# Notebook: a nanobody against an AIG2-like family protein

The target is an AIG2-like family protein from Paracoccaceae; the sequence may be one domain of it. The binder is a nanobody, a single antibody domain that reaches its target mostly through three loops, CDR1 to CDR3.

Target sequence: MHYFAYGNLMDIDLMQSSCPSARPVAVARLDGYELRFVKCTDTAHGGCTLIEDPAAVTWGVHYEMSEQDRAALDDSAGVKERRWALKPVVVKGLDGNDYQTVTYYIPDDRGPHKPTDSYVGPIYKGAEALNLPADYRNRLRTIIDEALATGA

Starting nanobody: QVQLVESGGGLVQAGGSLRLSCAASRRLSSLFVMAWFRQAPGKEREFVAKILIGGGSTTYGDSVKGRFTISRDKGKNTVYLQMDSLKPEDTAVYYCAAKDITNFLVDSDEYDYWGQGTQVTVSS

Computed backbone of the complex, before any changes:
């Protein structure tokens, strides 16, 4: 089973604590999407989503994992409740390969979400450990800083 | 399900010390955040302190920084709040709360589990 992580599950240690069978295959990019933080259908909750932007690129890591671990991840994401939904995507690996994979997005965006420190810490840790492009890491910091400035 | 039980509250003189305990009904994984909140009559609930069980990272509210210390036991099913240099303004019901951060896709600033609270009264 395949999964493209662009949020806090880019932290491989965190990913493997949730999904023990998960193995990183490639650092990869998804063209035409930008990461945002939004509330899901239950507005007490939120997280990372993708919005269409033809000029944007979102970087992350493509994983392989067992069917059991992928099913557990879907349950955690609330896929049956449509908190997150599955999106088939093609990501371009730094290894020169294209990967047909899946990722999560929030189908019912209920407005901006201010992320917690425990949610963003692994995003930064993962981005650094994966050595994502410097321009993207700067863009990611800007996105997170803007989300942290959301409402008070 | 996790049940949280606070203990160690009571009456103490200003300038004194008190230690609160929060016992969880089971051992908590490294992917839990444990916190203390307090609420005085007629006031909003106030954040006091939090600790990440796995890493031991701590954060304190401005009103208690330098006087209160949050810690955990080796079994990771009990957290403590050491309260020193107590003031009458520290009088409140103190609540233990826990948040399971194992579900990494879902973020919330709400805590999942709450204790019933323990009264702390600081007399002048």
């Amino acid at each position: 089973m395949h999964y493209f992580a662009y949020g806090n599950l880019m932290d491989i240690d965190l990913m493997q604590s949730s999904c023990p069978s998960a193995r990183p295959v490639a650092v990869a990019r998804l063209d035409g999407y930008e990461l945002r933080f939004v509330k899901c259908t239950d507005t007490a909750h939120g997280g990372c989503t993708l919005i269409e932007d033809p000029a944007a690129v979102t970087w992350g890591v493509h994983y392989e994992m067992s069917e059991q671990d992928r099913a557990a991840l879907d349950d955690s994401a609330g896929v049956k409740e449509r908190r997150w939904a599955l999106k088939p995507v093609v990501v371009k690996g730094l290894d020169g390969n294209d990967y047909q994979t899946v990722t999560y997005y929030i189908p019912d965006d209920r407005g901006p979400h201010k992320p917690t420190d425990s949610y963003v810490g692994p995003i930064y840790k993962g981005a650094e450990a994966l050595n994502l492009p410097a321009d993207y890491r700067n863009r990611l910091r800007t996105i997170i800083d803007e989300a942290l400035a959301t409402g008070a | 399900q996790v049940q949280l039980v606070e203990s160690g509250g009571g009456l103490v003189q200003a300038g004194g010390s008190l230690r609160l305990s929060c016992a969880a009904s089971r051992r908590l994984s490294s992917l839990f955040v444990m916190a203390w909140f307090r609420q005085a009559p007629g006031k909003e609930r106030e954040f006091v302190a939090k600790i990440l069980i796995g890493g031991g990272s701590t954060t304190y509210g401005d009103s208690v920084k330098g006087r209160f210390t949050i810690s955990r036991d080796k079994g990771k099913n009990t957290v403590y709040l050491q309260m020193d240099s107590l003031k009458p303004e520290d009088t409140a019901v103190y609540y233990c709360a826990a948040k399971d951060i194992t579900n990494f896709l879902v973020d919330s600033d709400e805590y999942d589990y709450w204790g019933q609270g323990t009264q702390v009264t600081v007399s002048s």

Every structure here, and every verdict on binding, is inferred by computation; nothing has been measured. Residues are numbered sequentially along each chain, not by an antibody scheme.

## The site

The modelled site mixes greasy and polar ground. Target helices offer L9, L14, L73 and A77 beside the small polar residues S17, S18, S76 and S118. Target loops add H45, W84 and the stretch from H113 to T116.

In the starting design, CDR3 does most of the work. The binder's F104 and L105 cover the greasy helical patch, and V106 sits against H45 and W84. D107 uses its side chain to hydrogen-bond H113 and T116, while its backbone pairs with that of G46. N103 reaches S76, and S108 reaches A44 and H45. From CDR2, K50 forms a salt bridge with D117.

## I101F with N103T

Summary for I101F with N103T: a neutral change, by prediction. The working design stays as it is.

Both positions are in CDR3. I101 has no steady partner at first, and F101 now rests on L14 and S17 of the target. N103 starts with a side-chain hydrogen bond to the S76 backbone, which T103 loses. F32 in CDR1 also picks up L14. New greasy contact may be offsetting the lost polar one, but the pair cannot be separated.

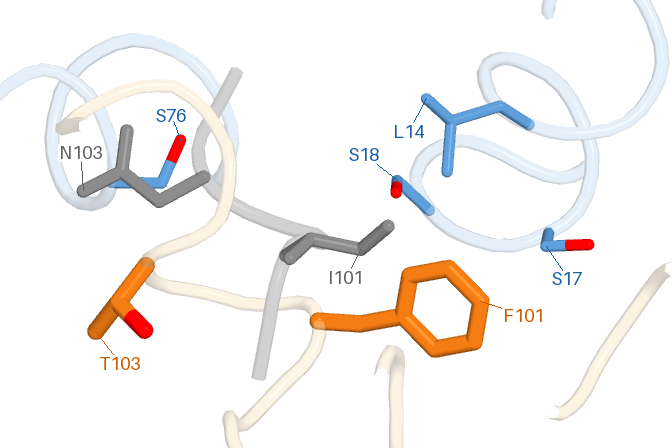
Close-up of I101F and N103T, with the old side chains gray, the new ones orange and target residues L14, S17, S18 and S76 blue. In every panel, a dashed line is a polar contact in that particular model; the description keeps to bonds found in a majority of the models.

## D107T

Entry for D107T; relative to the working design, predicted binding deteriorates. The change is dropped.

D107 is the CDR3 residue that bonds H113 and T116 through its side chain. The model finds no reliable placement for T107, so its contacts cannot be read. Threonine has a hydroxyl but no negative charge, and it probably cannot replace what the carboxylate does here.

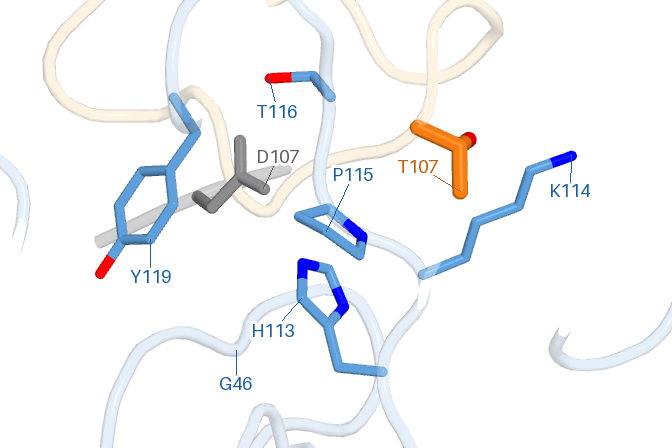
Close-up of D107T beside target residues G46, H113, K114, P115, T116 and Y119.

## L105I with D107S

Annotation // L105I + D107S // probably a worse binder. The working design is kept.

L105 lies in CDR3 against L9, L73, A77 and Y104 of the target, and its backbone bonds to Y119. D107 holds the H113 to T116 loop. Neither new side chain is placed with confidence. Serine, like threonine, lacks the acid's charge, which may account for some of the loss. How much I105 contributes is unknown.

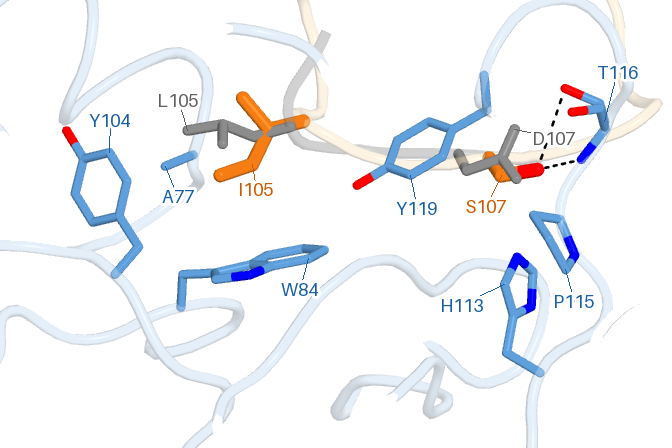
Close-up of L105I and D107S beside target residues A77, W84, Y104, H113, P115, T116 and Y119.

## F32Y with G55E

Summary for F32Y with G55E: an improvement, by prediction. The pair is carried forward.

In CDR1, F32 has no steady partner, whereas Y32 lies against L14 and P122 and its side chain hydrogen-bonds the S118 backbone. In CDR2, G55 touches nothing, while E55 contacts K125 but also sits near the like-charged D11. Around them, K50 gains a hydrogen bond to S118, L52 meets S118, and T59 bonds D117. N103 loses its packing against S76, and S108 its bond to A44. Tyrosine's added hydroxyl plausibly helps, but G55E arrives with it, so neither change earns the credit alone.

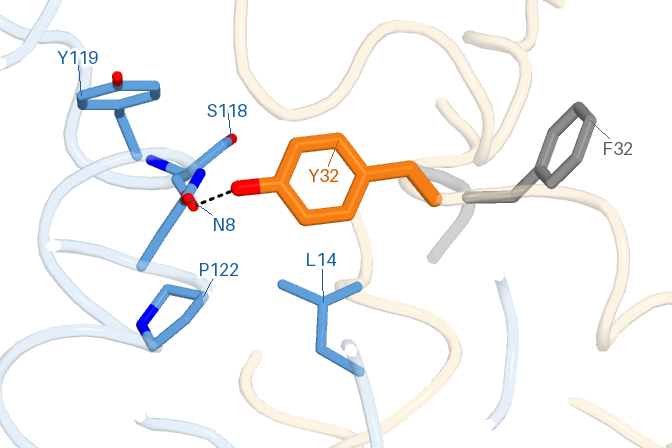
Close-up of F32Y beside target residues N8, L14, S118, Y119 and P122.

## K50R with D107A

Entry for K50R with D107A; relative to the working design, predicted binding deteriorates sharply. Both changes are dropped.

K50, in CDR2, has a salt bridge to D117 and a hydrogen bond to S118. D107 still holds H113 and T116. Neither replacement gets a trustworthy position. Alanine has no polar group with which to replace the aspartate's side-chain bonds, a likely part of the damage. Arginine keeps the positive charge of lysine, and its own effect cannot be told from this pair.

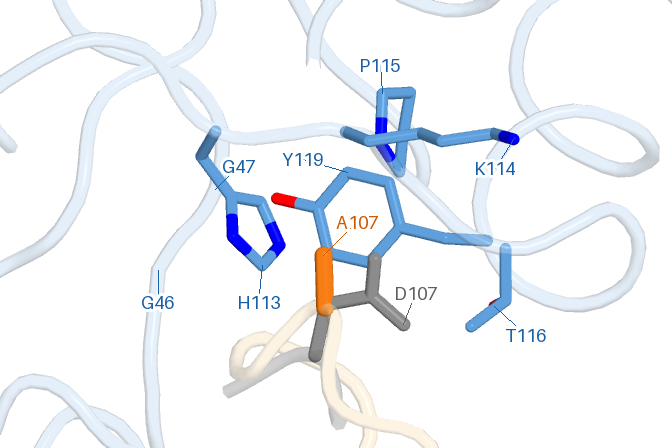
Close-up of D107A beside target residues G46, G47, H113, K114, P115, T116 and Y119.

## Y32S

Annotation // Y32S // probably a neutral change. Y32 stays in the working design.

Y32 contacts L14 and P122 and bonds the S118 backbone; S32 touches nothing steadily. K50 also loses its bond to S118, and E110 in CDR3 loses one to H45. So much lost contact would suggest a weaker binder, yet the prediction barely moves, and the contacts do not say why.

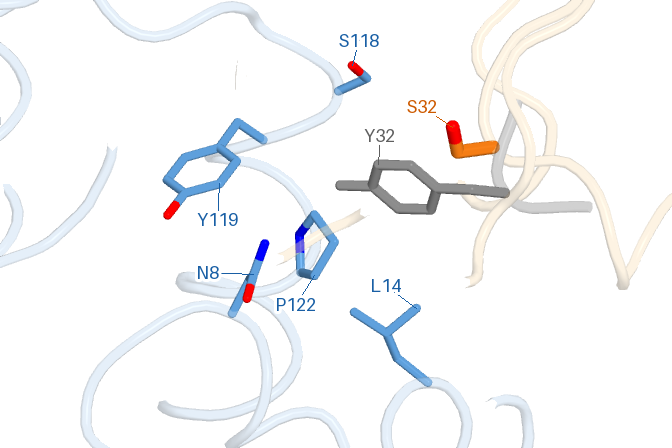
Close-up of Y32S beside target residues N8, L14, S118, Y119 and P122.

## D107E

Summary for D107E: a large setback, by prediction. D107 is retained.

Glutamate keeps the negative charge of aspartate and adds one carbon of length. Even so, the model cannot place E107 reliably against the loop where D107 bonds H113 and T116. Charge alone therefore seems not to be enough, and the longer side chain may fit poorly.

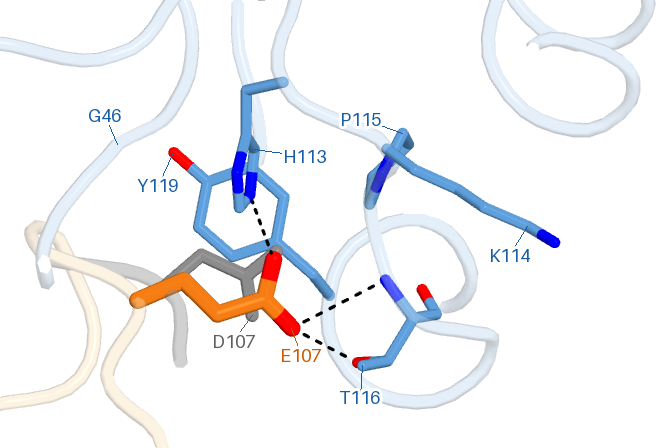
Close-up of D107E beside target residues G46, H113, K114, P115, T116 and Y119.

## D107I

Entry for D107I; relative to the working design, predicted binding deteriorates. The change is not kept.

Isoleucine is greasy and branched, with nothing to offer H113 or T116 in place of the acid's hydrogen bonds. Its position is again uncertain in the model. The loss of polar chemistry is the simplest inference.

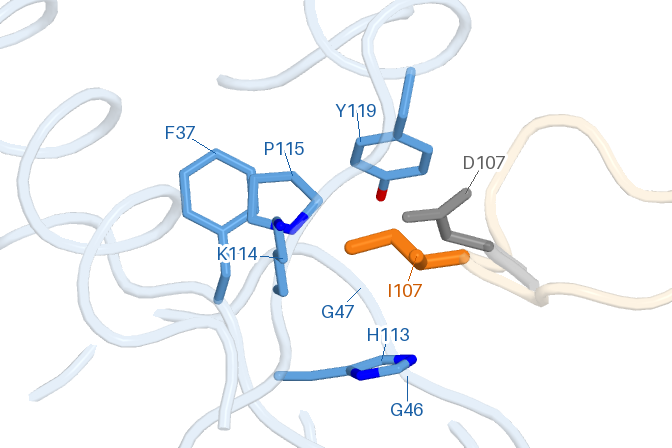
Close-up of D107I beside target residues F37, G46, G47, H113, K114, P115 and Y119.

## L105V

Annotation // L105V // probably a better binder. V105 joins the working design.

L105 covers L9, L73, A77 and Y104. The shorter V105 rests on S76 and A77 instead, and its backbone keeps the bond to Y119. Elsewhere K50 loses its salt bridge with D117, and T59 its hydrogen bond to the same residue. The contact list shrinks while the prediction improves, so contacts alone do not explain the gain. A smaller greasy side chain may simply fit better here.

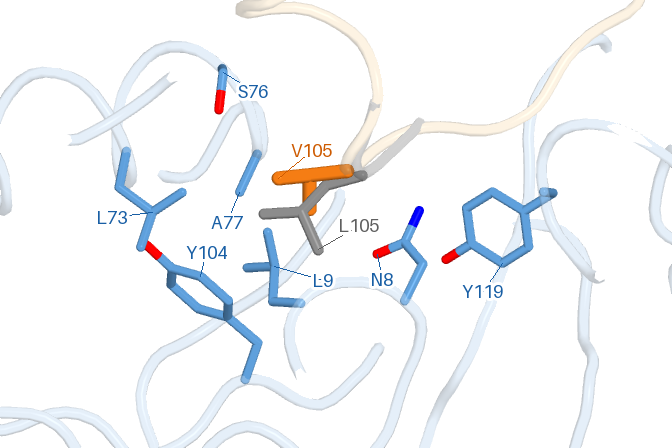
Close-up of L105V beside target residues N8, L9, L73, S76, A77, Y104 and Y119.

## N103Y

Summary for N103Y: a large setback, by prediction. N103 remains.

In the current working design N103 has no steady target contact, and Y103 finds none either. K50 even regains its salt bridge with D117, although E55 again comes near D11. Nothing in these contacts accounts for so large a drop. Tyrosine's bulk may be hard to accommodate, but that is only a guess.

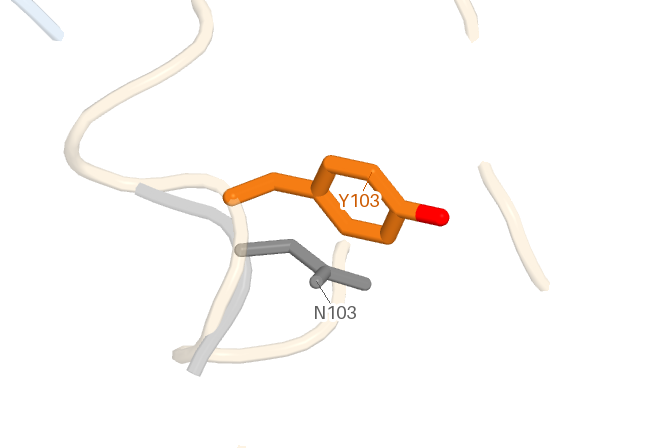
Close-up of N103Y, where no target residue is close enough to be drawn.

## I101Y

Entry for I101Y; relative to the working design, predicted binding deteriorates sharply. I101 stays.

I101 now rests on S17 of the target, while Y101 has no dependable placement. Phenylalanine was tolerated here earlier, alongside N103T and in an older background, so an aromatic ring is not clearly the problem. Tyrosine's extra hydroxyl may be what fits badly.

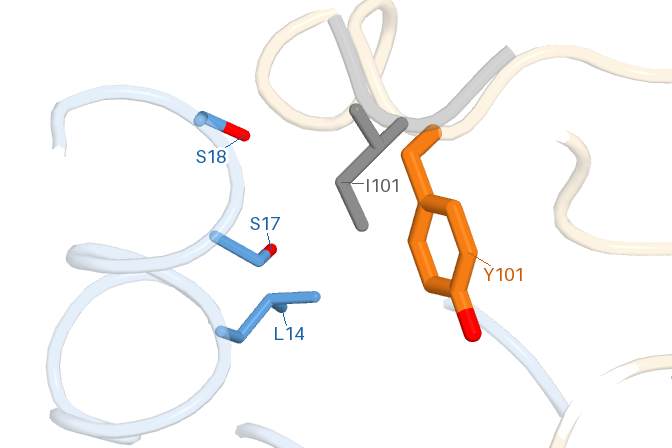
Close-up of I101Y beside target residues L14, S17 and S18.

## Y32S again

Annotation // Y32S, now with V105 in place // probably a much worse binder. Y32 is kept.

Y32 again contacts L14 and P122 and bonds the S118 backbone, but this time S32 cannot be placed with confidence. The same change was neutral when residue 105 was leucine. One inference is that the design leans harder on the tyrosine once V105 is present.

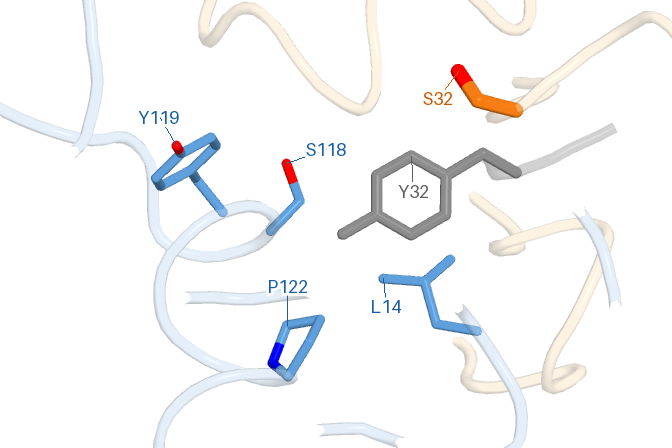
Close-up of the second Y32S trial beside target residues L14, S118, Y119 and P122.

## Y32F

Summary for Y32F: a setback, by prediction. The working design does not change.

This change removes only the tyrosine's hydroxyl. F32 loses the bond to the S118 backbone and also the contacts with L14 and P122. K50 regains D117 and N103 regains S76, while L52, I101 and T102 each lose a contact. The hydroxyl probably helps to hold the ring in place.

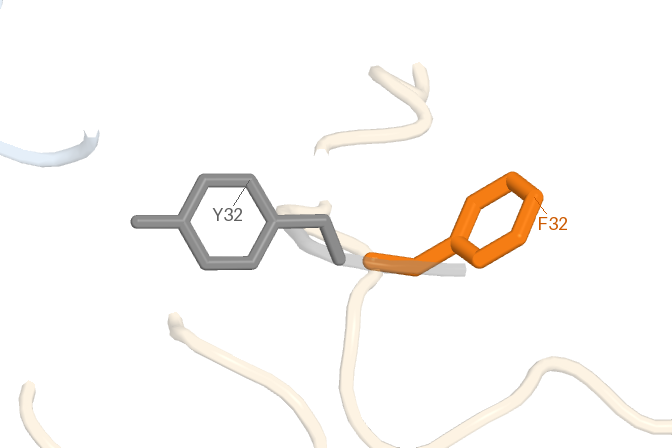
Close-up of Y32F, where no target residue is close enough to be drawn.

## F104V

Entry for F104V; relative to the working design, predicted binding improves. V104 is carried forward.

F104, in CDR3, lies against L9 and S18, and its backbone bonds to N8. V104 keeps the backbone bond but gives up both side-chain contacts, and V106 loses A77. As with L105V, contact goes down while the prediction goes up. The smaller side chain may suit this crowded patch, though the contacts do not prove it.

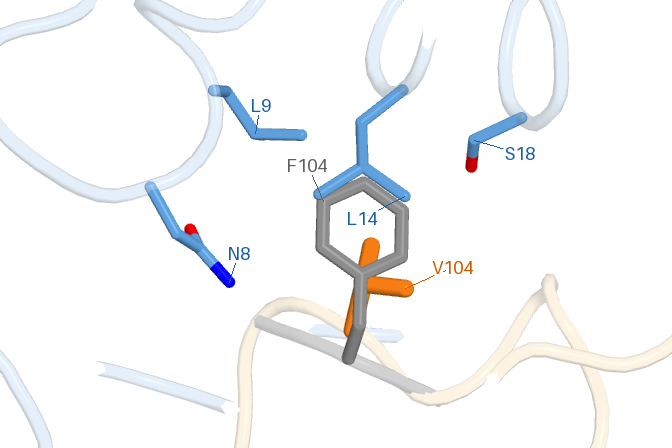
Close-up of F104V beside target residues N8, L9, L14 and S18.

## Y32N with S108R

Annotation // Y32N + S108R // probably a worse binder. Both changes are dropped.

Y32 contacts L14 and bonds the S118 backbone; N32 does neither. In CDR3, R108 stays against H45, just as S108 did. I101 gains L14, V104 gains L9 and V105 gains L73, yet the prediction still falls. Asparagine is polar but has no aromatic ring, which may matter, though the arginine's share is unknown.

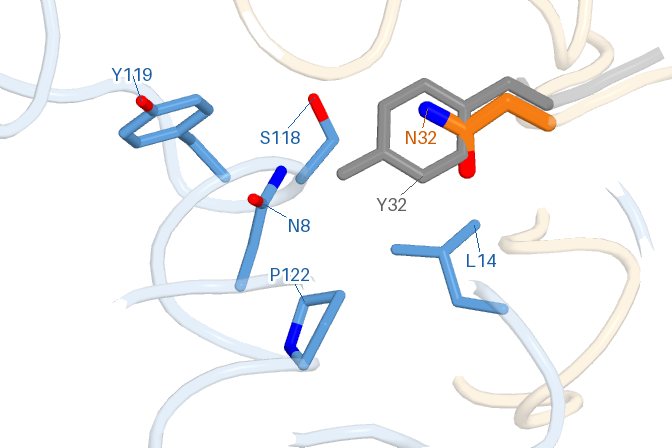
Close-up of Y32N beside target residues N8, L14, S118, Y119 and P122.

## V33I

Summary for V33I: an improvement, by prediction. I33 enters the working design.

V33, in CDR1, only grazes S118, while I33 makes full contact with it. V104 also gains L9 and a backbone bond to S76, and V105 gains S76. One extra carbon probably fills space beside S118.

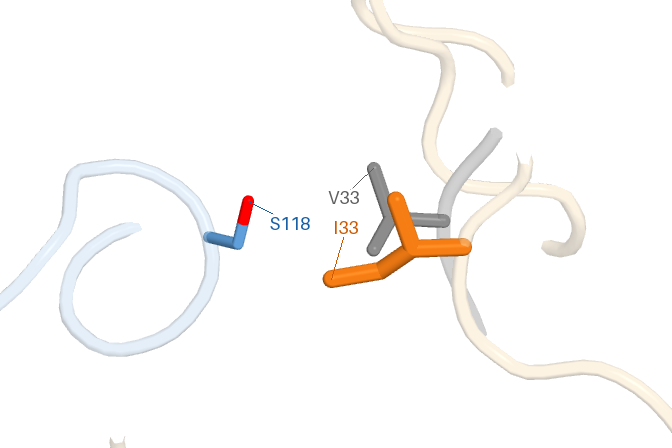
Close-up of V33I beside target residue S118.

## The final design

The last working design is the best overall. It carries F32Y, V33I, G55E, F104V and L105V, and is predicted to bind far better than the start, with moderate confidence in its modelled interface.

Final nanobody: QVQLVESGGGLVQAGGSLRLSCAASRRLSSLYIMAWFRQAPGKEREFVAKILIGEGSTTYGDSVKGRFTISRDKGKNTVYLQMDSLKPEDTAVYYCAAKDITNVVVDSDEYDYWGQGTQVTVSS

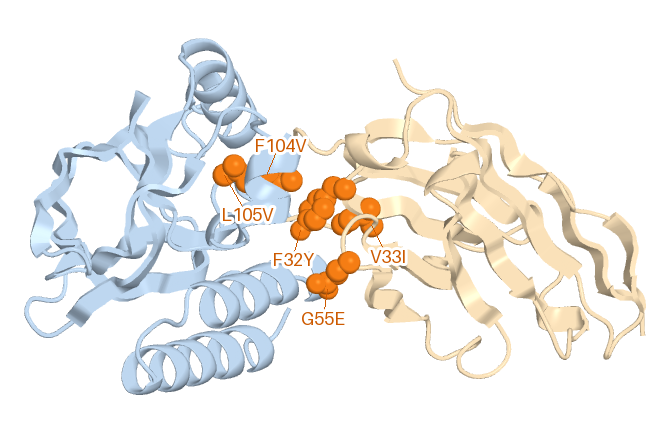
The whole final complex, with the target pale blue, the binder pale orange and the side chains that differ from the start shown as orange spheres.

## What this target wants from a binder

The predictions favor aspartate at 107 above all. Threonine, glutamate and isoleucine each do worse alone, and serine and alanine do worse in pairs. The H113 to T116 loop seems to want an acid of exactly that length.

At 104 and 105, facing the helical patch, they favor valine over the larger phenylalanine and leucine. Isoleucine at 105 was seen only beside D107S, so it remains unjudged.

At 32, tyrosine is the safest choice, offering a ring for L14 and a hydroxyl for the S118 backbone. Phenylalanine is worse, and serine went from neutral to much worse as the design changed. At 33, isoleucine fills in against S118 better than valine.

Tyrosine is best avoided at 101 and 103. K50 is worth keeping for D117 and S118, although arginine was tried only alongside D107A. E55 came in with Y32 and its own value is untested.